# Single edits to a nanobody modelled against a bacterial carbonic anhydrase

The starting design was a 118-residue nanobody (VHH), modelled against a largely helical face of a bacterial carbonic anhydrase. Structures and binding outcomes alike were predictions, with no experimental measurement behind them. Both chains were numbered sequentially, without an antibody numbering scheme.

Target sequence: MEHLIEGYRVYREKRWPELRALHRSLAQRGQAPQTLVIACADSRVDPATIFNADPGELFVVRNVANLAPPFEEAPGFHGVSAAIEFAVTQLQVQTIVVMGHAQCGGVAAALDDHVRDPHSFLDAWIGLLDTAKERVIHLDGDRHSALEYESIRVTLENLATFPFIQKAMRERDLKLVGMHYGVADGSLELLDTETGDFNPVL

Starting design: QVQLQESGGGLVQAGGSLRLSCAASAASARLAGAGWYRQAPGKERAAAAAASGSGATWAADSVKGRFTISRDNAKNTVYLQMNSLKPEDTAVYYCAAVLYLSGIKAYWGQGTQVTVSS

Folding the sequences together gives this model.
Amino acid sequence: MEHLIEGYRVYREKRWPELRALHRSLAQRGQAPQTLVIACADSRVDPATIFNADPGELFVVRNVANLAPPFEEAPGFHGVSAAIEFAVTQLQVQTIVVMGHAQCGGVAAALDDHVRDPHSFLDAWIGLLDTAKERVIHLDGDRHSALEYESIRVTLENLATFPFIQKAMRERDLKLVGMHYGVADGSLELLDTETGDFNPVL
Amino acid sequence: QVQLQESGGGLVQAGGSLRLSCAASAASARLAGAGWYRQAPGKERAAAAAASGSGATWAADSVKGRFTISRDNAKNTVYLQMNSLKPEDTAVYYCAAVLYLSGIKAYWGQGTQVTVSS
């Protein structure tokens, strides 16, 4: 805990003076991000850092393996789906980015052949990758990387089941975008929706 | 220029079945998601069912167990199997398809009438 408090003191001394006017403006007028980013909770893949974003630019959801479930009509306590709804219907973001990444621990967990525990939150959550796993499990090559990419496609396809997303896509051209970040080399790739392949940005 | 064409609507007695079809004109486009919407007289258009390109499906509580959405990716066709139809299912049914094109894009059809007589 002491390390976190010291980090805050450095931020308050070195960064806050430069950011004060921006934060005051955001507090008075509210946020207006144009992009929702769904990213992994992995400590190496912070979207604000990767996209060099200022406060107020991104609305961010982070979870294990950068996933979204398909739409459900009778909502319970669905934190990811609620954040998506808020971003799309209240904030009216113009773009949803699903950013997966190399060496994802959630992907590794999905490929592990352990017996699933029906009382495990993690096992249930990783079950969202079952369809993606079925698509890649028969490959002889690097199945881990293949599932990293397929998890992004499946998450985009789950987003496409949300009625308010389908509506926003038609009525205001809401964009759905897939990205893959390389933790070792800082590379970024974009999903080419015509070919289904990921292509480097640089 | 993607066009969606619904078919399979019509008049049916209560308890009967219909199968709606929705074909996309873009032969090379892949399906990311699909939906069926309905608009009853005097009501707003509401989602009835949806499917992802990966096979996940849902159906609205009012039709759960009676309506099943499915797809044929080779034909870029989306289906809605409607069983145990009730007079309250009478509506114009609209197909939506979300396709991988230059971007991920959503399209709606023109609608097909379903009328369920008592």

The binder's CDR2 lay against target T131, E157 and T161, with binder W58 reaching target F71, E73 and P163. CDR3 covered target L156, A160, M169 and L176 and made backbone hydrogen bonds to target T193. From the framework, Y37 and A47 rested on target P163, and W108 on target R170. Each variant carried one binder edit and was compared with the working design, meaning the best one up to that point.

## 1. G35L

Provided G35L was present, the binder's hold on the target was predicted to tighten. In CDR1, glycine had only grazed target Q166, whereas leucine packed against target T161, P163 and Q166. Binder V98 also gained contact with Q166, although binder Y37 lost its packing on P163 and its hydrogen bond to Q166. Filling the space beside the proline ring with a nonpolar side chain probably outweighed those losses. G35L entered the working design.

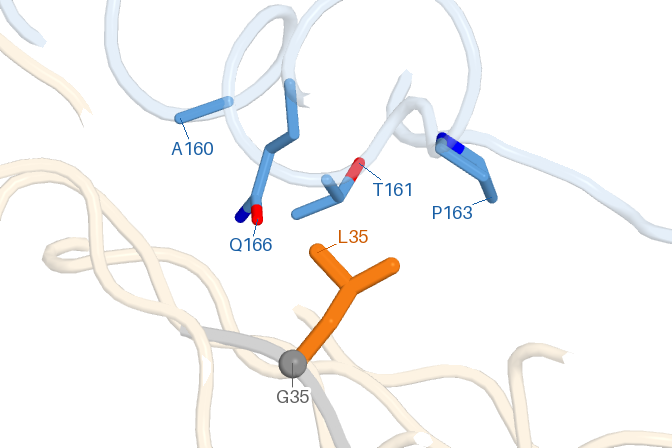
G35L beside target T161, P163 and Q166, with the old side chain in gray, the new one in orange and target residues in blue. These views use one predicted model apiece and draw its polar contacts as dashes; some don't hold up in repeat predictions, and the text doesn't count them.

## 2. Y100K

Introduced into the binder, Y100K gave a severely compromised predicted affinity. This CDR3 tyrosine had hydrogen-bonded to target E157 and packed against both E157 and target T193. The lysine variant could not be placed reliably. Although lysine might have paired with the glutamate, its flexible chain was presumably a poor replacement for a rigid ring bearing a hydroxyl. Y100 was retained.

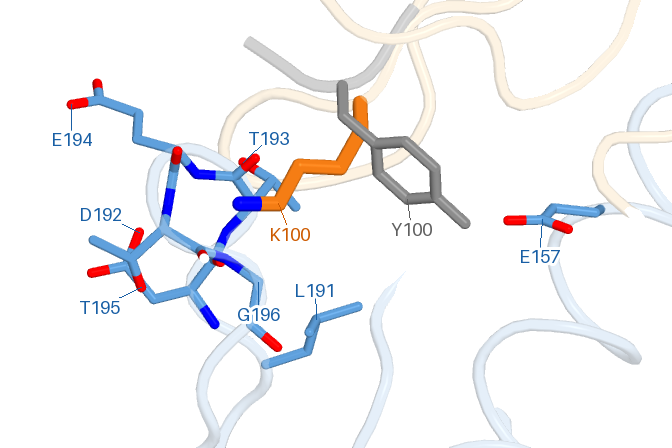
Y100K laid onto the earlier design's pose, near target E157 and T193.

## 3. S102F

The model estimated that S102F greatly diminished binding. Serine and phenylalanine both merely brushed target T193 and E194, so the ring added little contact. Meanwhile, neighboring binder L101 lost its backbone hydrogen bonds to those two residues, suggesting that the bulk had disturbed the fit of CDR3 against this target loop. The edit was discarded.

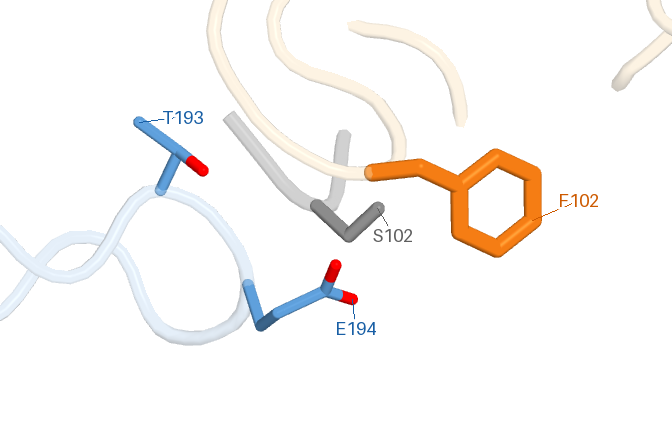
S102F beside target T193 and E194.

## 4. A96Q

Per the model, binding after A96Q moved sharply downward relative to the working design. The alanine, at the base of CDR3, had made only marginal contact with target Q166 and R170. No dependable pose emerged with glutamine, leaving the cause uncertain, though the longer polar side chain may have lacked room. A96 was kept.

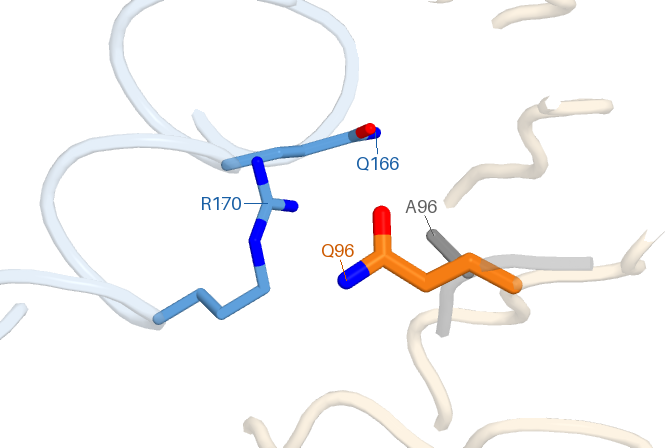
A96Q near target Q166 and R170.

## 5. G53D

Predicted binding strength for the G53D variant seemed far lower than for the working design. This CDR2 glycine had formed a backbone hydrogen bond to target R135. Aspartate could in principle pair with that arginine, but target E157 was also nearby, and the modelled complex was too uncertain to reveal either interaction. The edit was dropped.

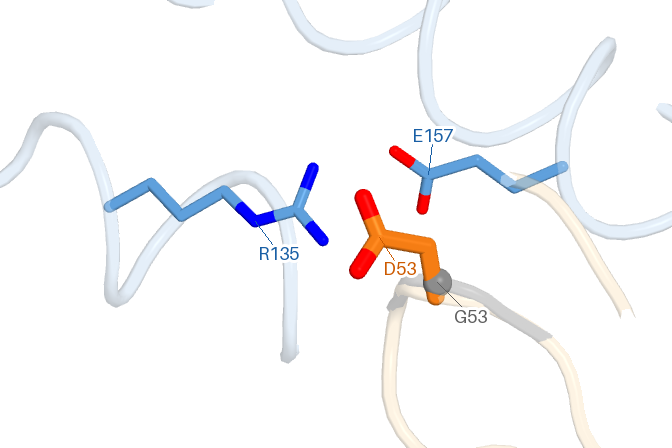
G53D near target R135 and E157.

## 6. G53Q

With G53Q present, the binder's hold was expected to loosen drastically. Again the pose was unreliable, so the fate of the bond to target R135 was unknown. Because neutral glutamine fared poorly too, charge alone was an unlikely explanation at this position. The loop more plausibly needed glycine's small size or backbone freedom. G53 remained.

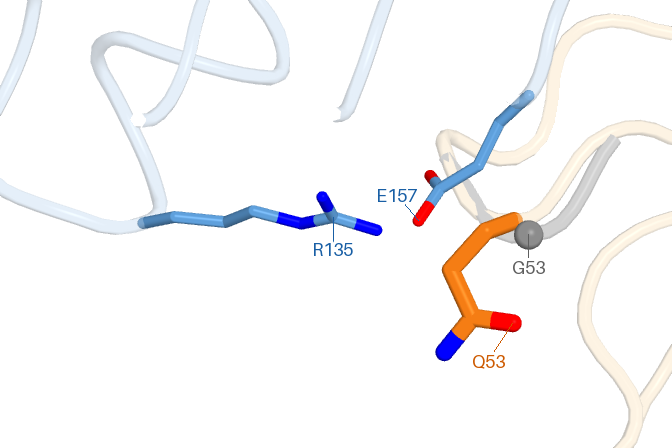
G53Q laid onto the earlier design's pose, near target R135 and E157.

## 7. Y100F

Y100F gave a compromised affinity in the prediction. Phenylalanine still packed against target E157 and T193 and also reached target L156, but without a hydroxyl it lost the hydrogen bond to E157. Binder R30 gained a salt bridge with E157 while approaching the like-charged target R135. The decline was milder than with lysine, suggesting that both the ring and the hydroxyl contributed. Tyrosine stayed.

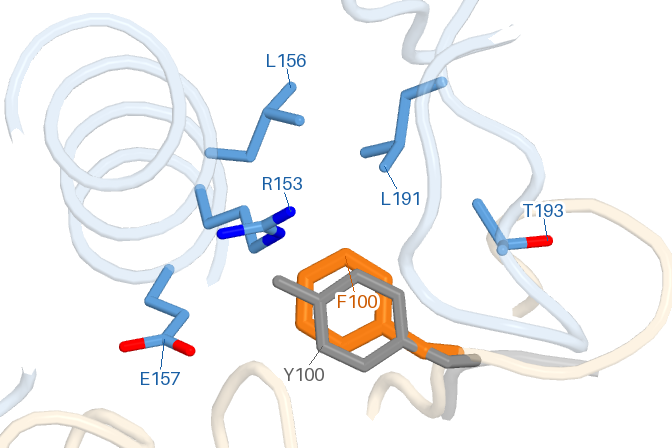
Y100F among target L156, E157 and T193.

## 8. A34P

The model estimated that A34P cut binding steeply. This CDR1 alanine had scarcely contacted target Q166, and the variant had no trustworthy pose, so contacts offered no explanation. Proline restricts the backbone and lacks an amide hydrogen, which may have distorted the segment carrying binder L35. The edit was not adopted.

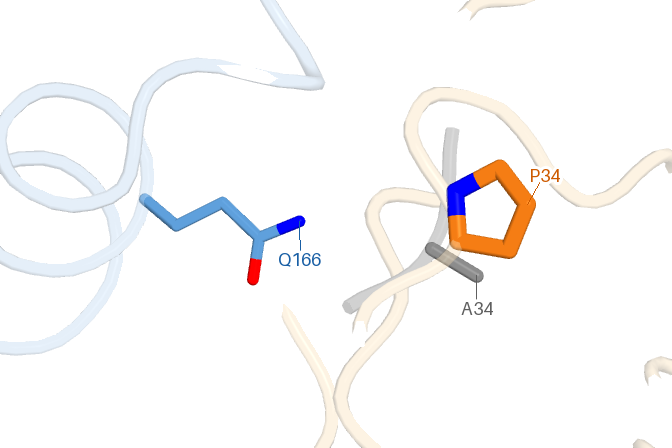
A34P laid onto the earlier design's pose, near target Q166.

## 9. G103P

Modelled binding after G103P moved far downward. This CDR3 glycine had made a backbone hydrogen bond to target T193, which proline only skimmed. Binder L101 lost its backbone pairing with target E194, and binder I104 its packing on target L156. Binder Y100 gained a hydrogen bond to the backbone of target R153, but replacing glycine appeared to have upset the loop's overall fit. G103 was retained.

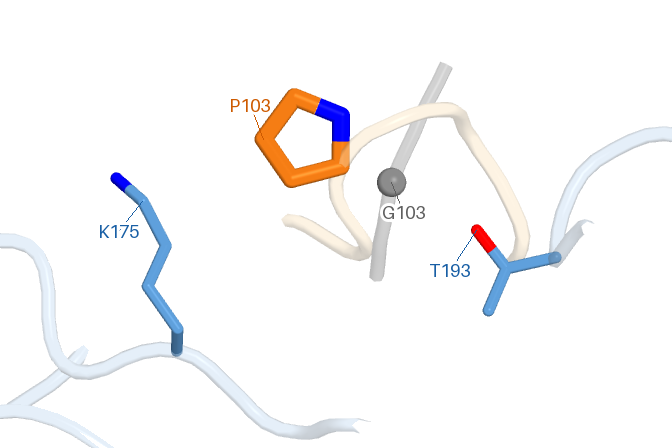
G103P near target K175 and T193.

## 10. I104L

Computed binding strength for the I104L variant appeared higher than for the working design. Isoleucine at this CDR3 position had packed against target L156, M169, L176 and T193. Leucine kept only L156 and L176, and binder K105 came close to the like-charged target K175. These contacts did not explain the gain, although leucine, which branches farther from the backbone, may have fitted the hydrophobic patch with less strain. I104L joined G35L in the working design.

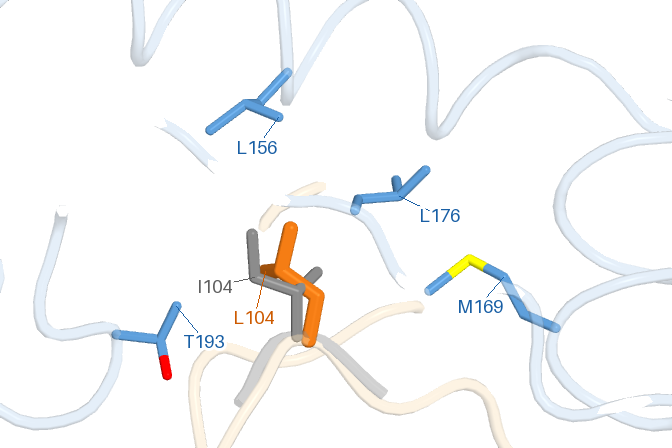
I104L among target L156, M169, L176 and T193.

## 11. L101F

With L101F in place, the binder's hold was predicted to loosen greatly. Leucine had bonded through its backbone to target T193 and E194. Phenylalanine packed along target E194, T195 and G196 and paired with the backbone of T193, but the E194 hydrogen bond disappeared. So did the contacts of binder Y100 and G103 with T193, while binder Y37 gained a hydrogen bond to the backbone of target P163. The ring had probably shifted CDR3 out of its favored alignment, and L101 was kept.

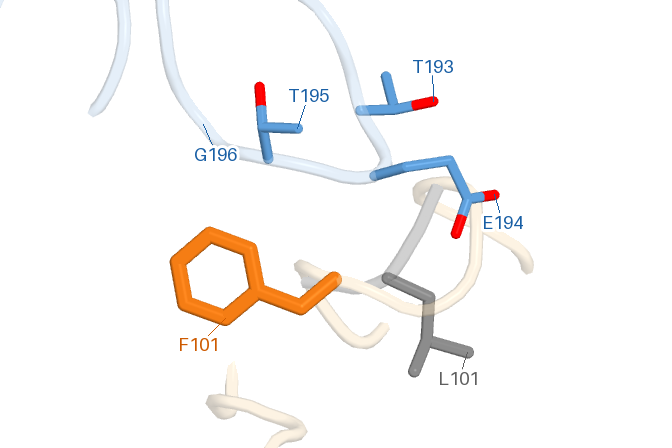
L101F beside target T193, E194, T195 and G196, with the old binder laid onto the new pose.

## 12. L35F

Introduced into the working design, L35F gave a heavily compromised computed affinity. Leucine had rested on target P163 and Q166, and phenylalanine extended this to target A160, T161 and F162. Binder R30 and Y100 also gained polar contacts. However, binder A50 lost its packing on T161, and binder V98 its packing on Q166. The ring may have overfilled a space that glycine had left underfilled. L35 remained.

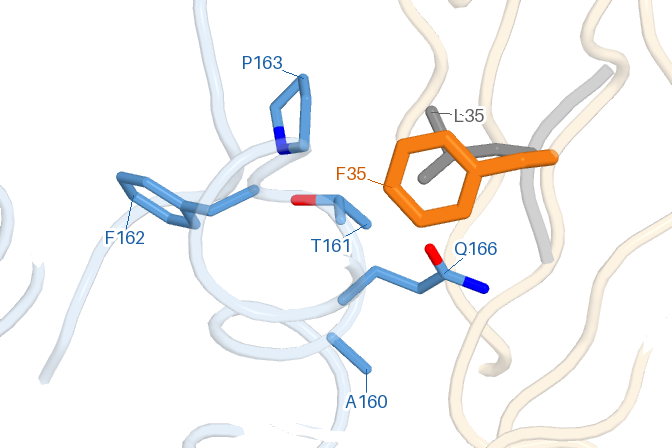
L35F against target A160, T161, F162, P163 and Q166.

## 13. G103I

The model estimated that G103I strongly diminished binding. Isoleucine preserved the backbone hydrogen bond to target T193 and added packing on target K175. Across the interface, however, binder W58 moved onto target E72 and E73, losing its contact with target P163 and its hydrogen bond to the backbone of target T161. Together with the proline result, this suggested that glycine's compactness or flexibility mattered beyond its own hydrogen bond. The edit was rejected.

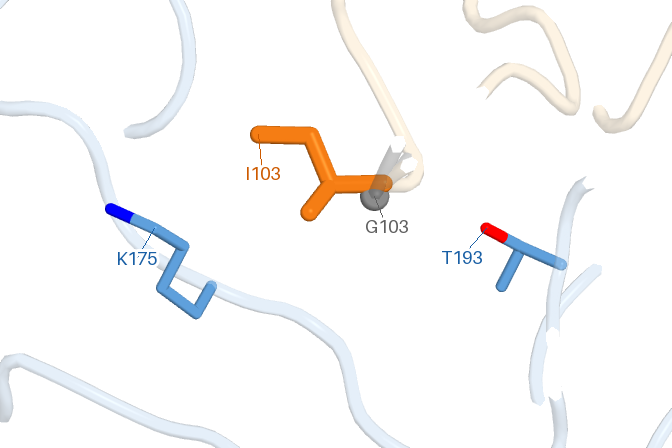
G103I near target K175 and T193.

## 14. S54Y

Per the model, binding after S54Y moved upward. This CDR2 serine had made backbone hydrogen bonds to target T131 and E157. Tyrosine kept the first, packed against target T131, A132, R135, E150, R153, V154 and E157, and hydrogen-bonded to E150. Binder G53 took up a backbone bond to E157, and binder A32 gained packing there. The ring probably suited this groove between helices by covering its nonpolar surface while offering a hydroxyl to the glutamate. S54Y was carried forward.

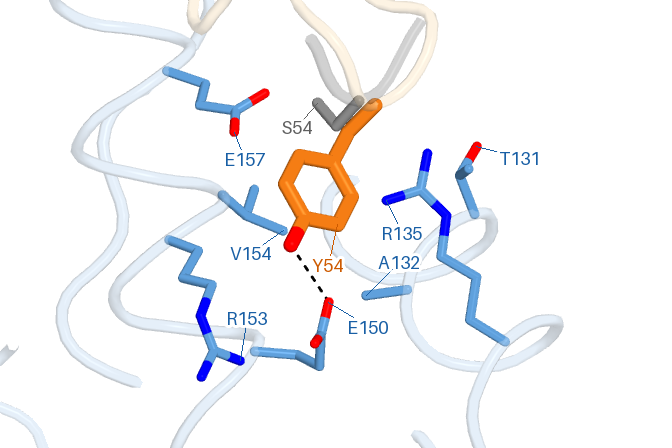
S54Y among target T131, A132, R135, E150, R153, V154 and E157.

## 15. G33R

Predicted binding strength for the G33R variant seemed much lower than for the working design. This CDR1 glycine had made only glancing contact with target A160 and Q166. The arginine variant's placement was uncertain, but a long, charged side chain may have been hard to accommodate so close to the target helices. G33 was kept.

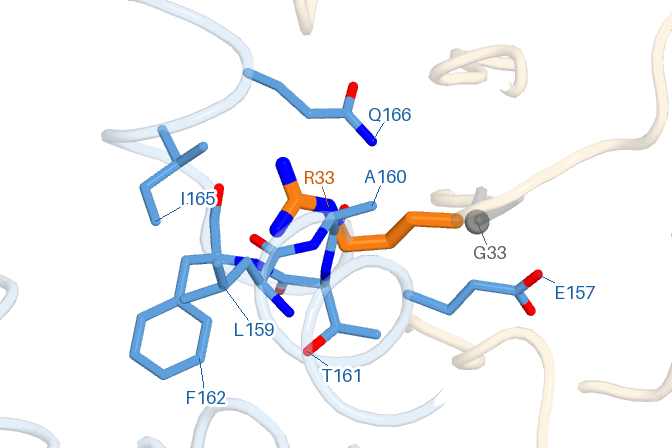
G33R laid onto the earlier design's pose, near target E157, A160, T161 and Q166.

## Final design

The best design overall was G35L/S54Y/I104L. It was predicted to bind far better than the starting design, and its interface was modelled with confidence.

Final design: QVQLQESGGGLVQAGGSLRLSCAASAASARLAGALWYRQAPGKERAAAAAASGYGATWAADSVKGRFTISRDNAKNTVYLQMNSLKPEDTAVYYCAAVLYLSGLKAYWGQGTQVTVSS

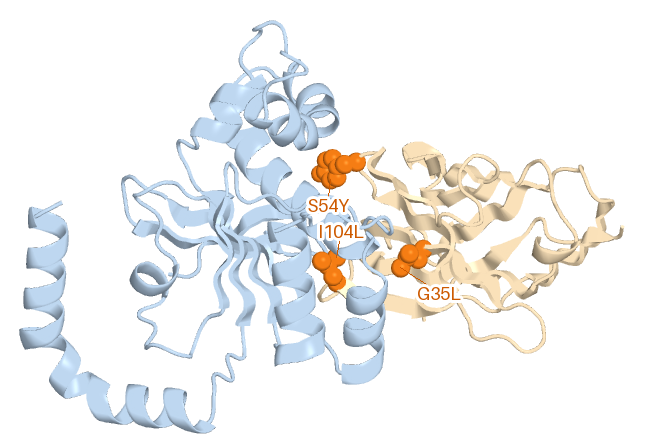
The whole final complex, with the target in pale blue, the binder in pale orange and side chains that differ from the start as orange spheres.

## What the predictions favored against this target

The predictions favored side chains matched in size to three target patches: leucine at binder position 35 against P163 and Q166, tyrosine at 54 in the groove lined by T131, R135, E150 and V154, and leucine at 104 against L156 and L176. They also favored a polar anchor from binder Y100 to target E157, and a CDR3 backbone bonded to target T193 and E194 through binder L101 and G103. Binder W58 and V98 contributed further packing but were never varied.

The changes to avoid, by these predictions, were replacing glycine at binder positions 33, 53 or 103, removing the hydroxyl or ring at 100, and introducing proline at 34, glutamine at 96 or phenylalanine at 35, 101 or 102. Added bulk appeared to help where it filled available space, and to hurt where it displaced the contacts that held the CDR loops against the target.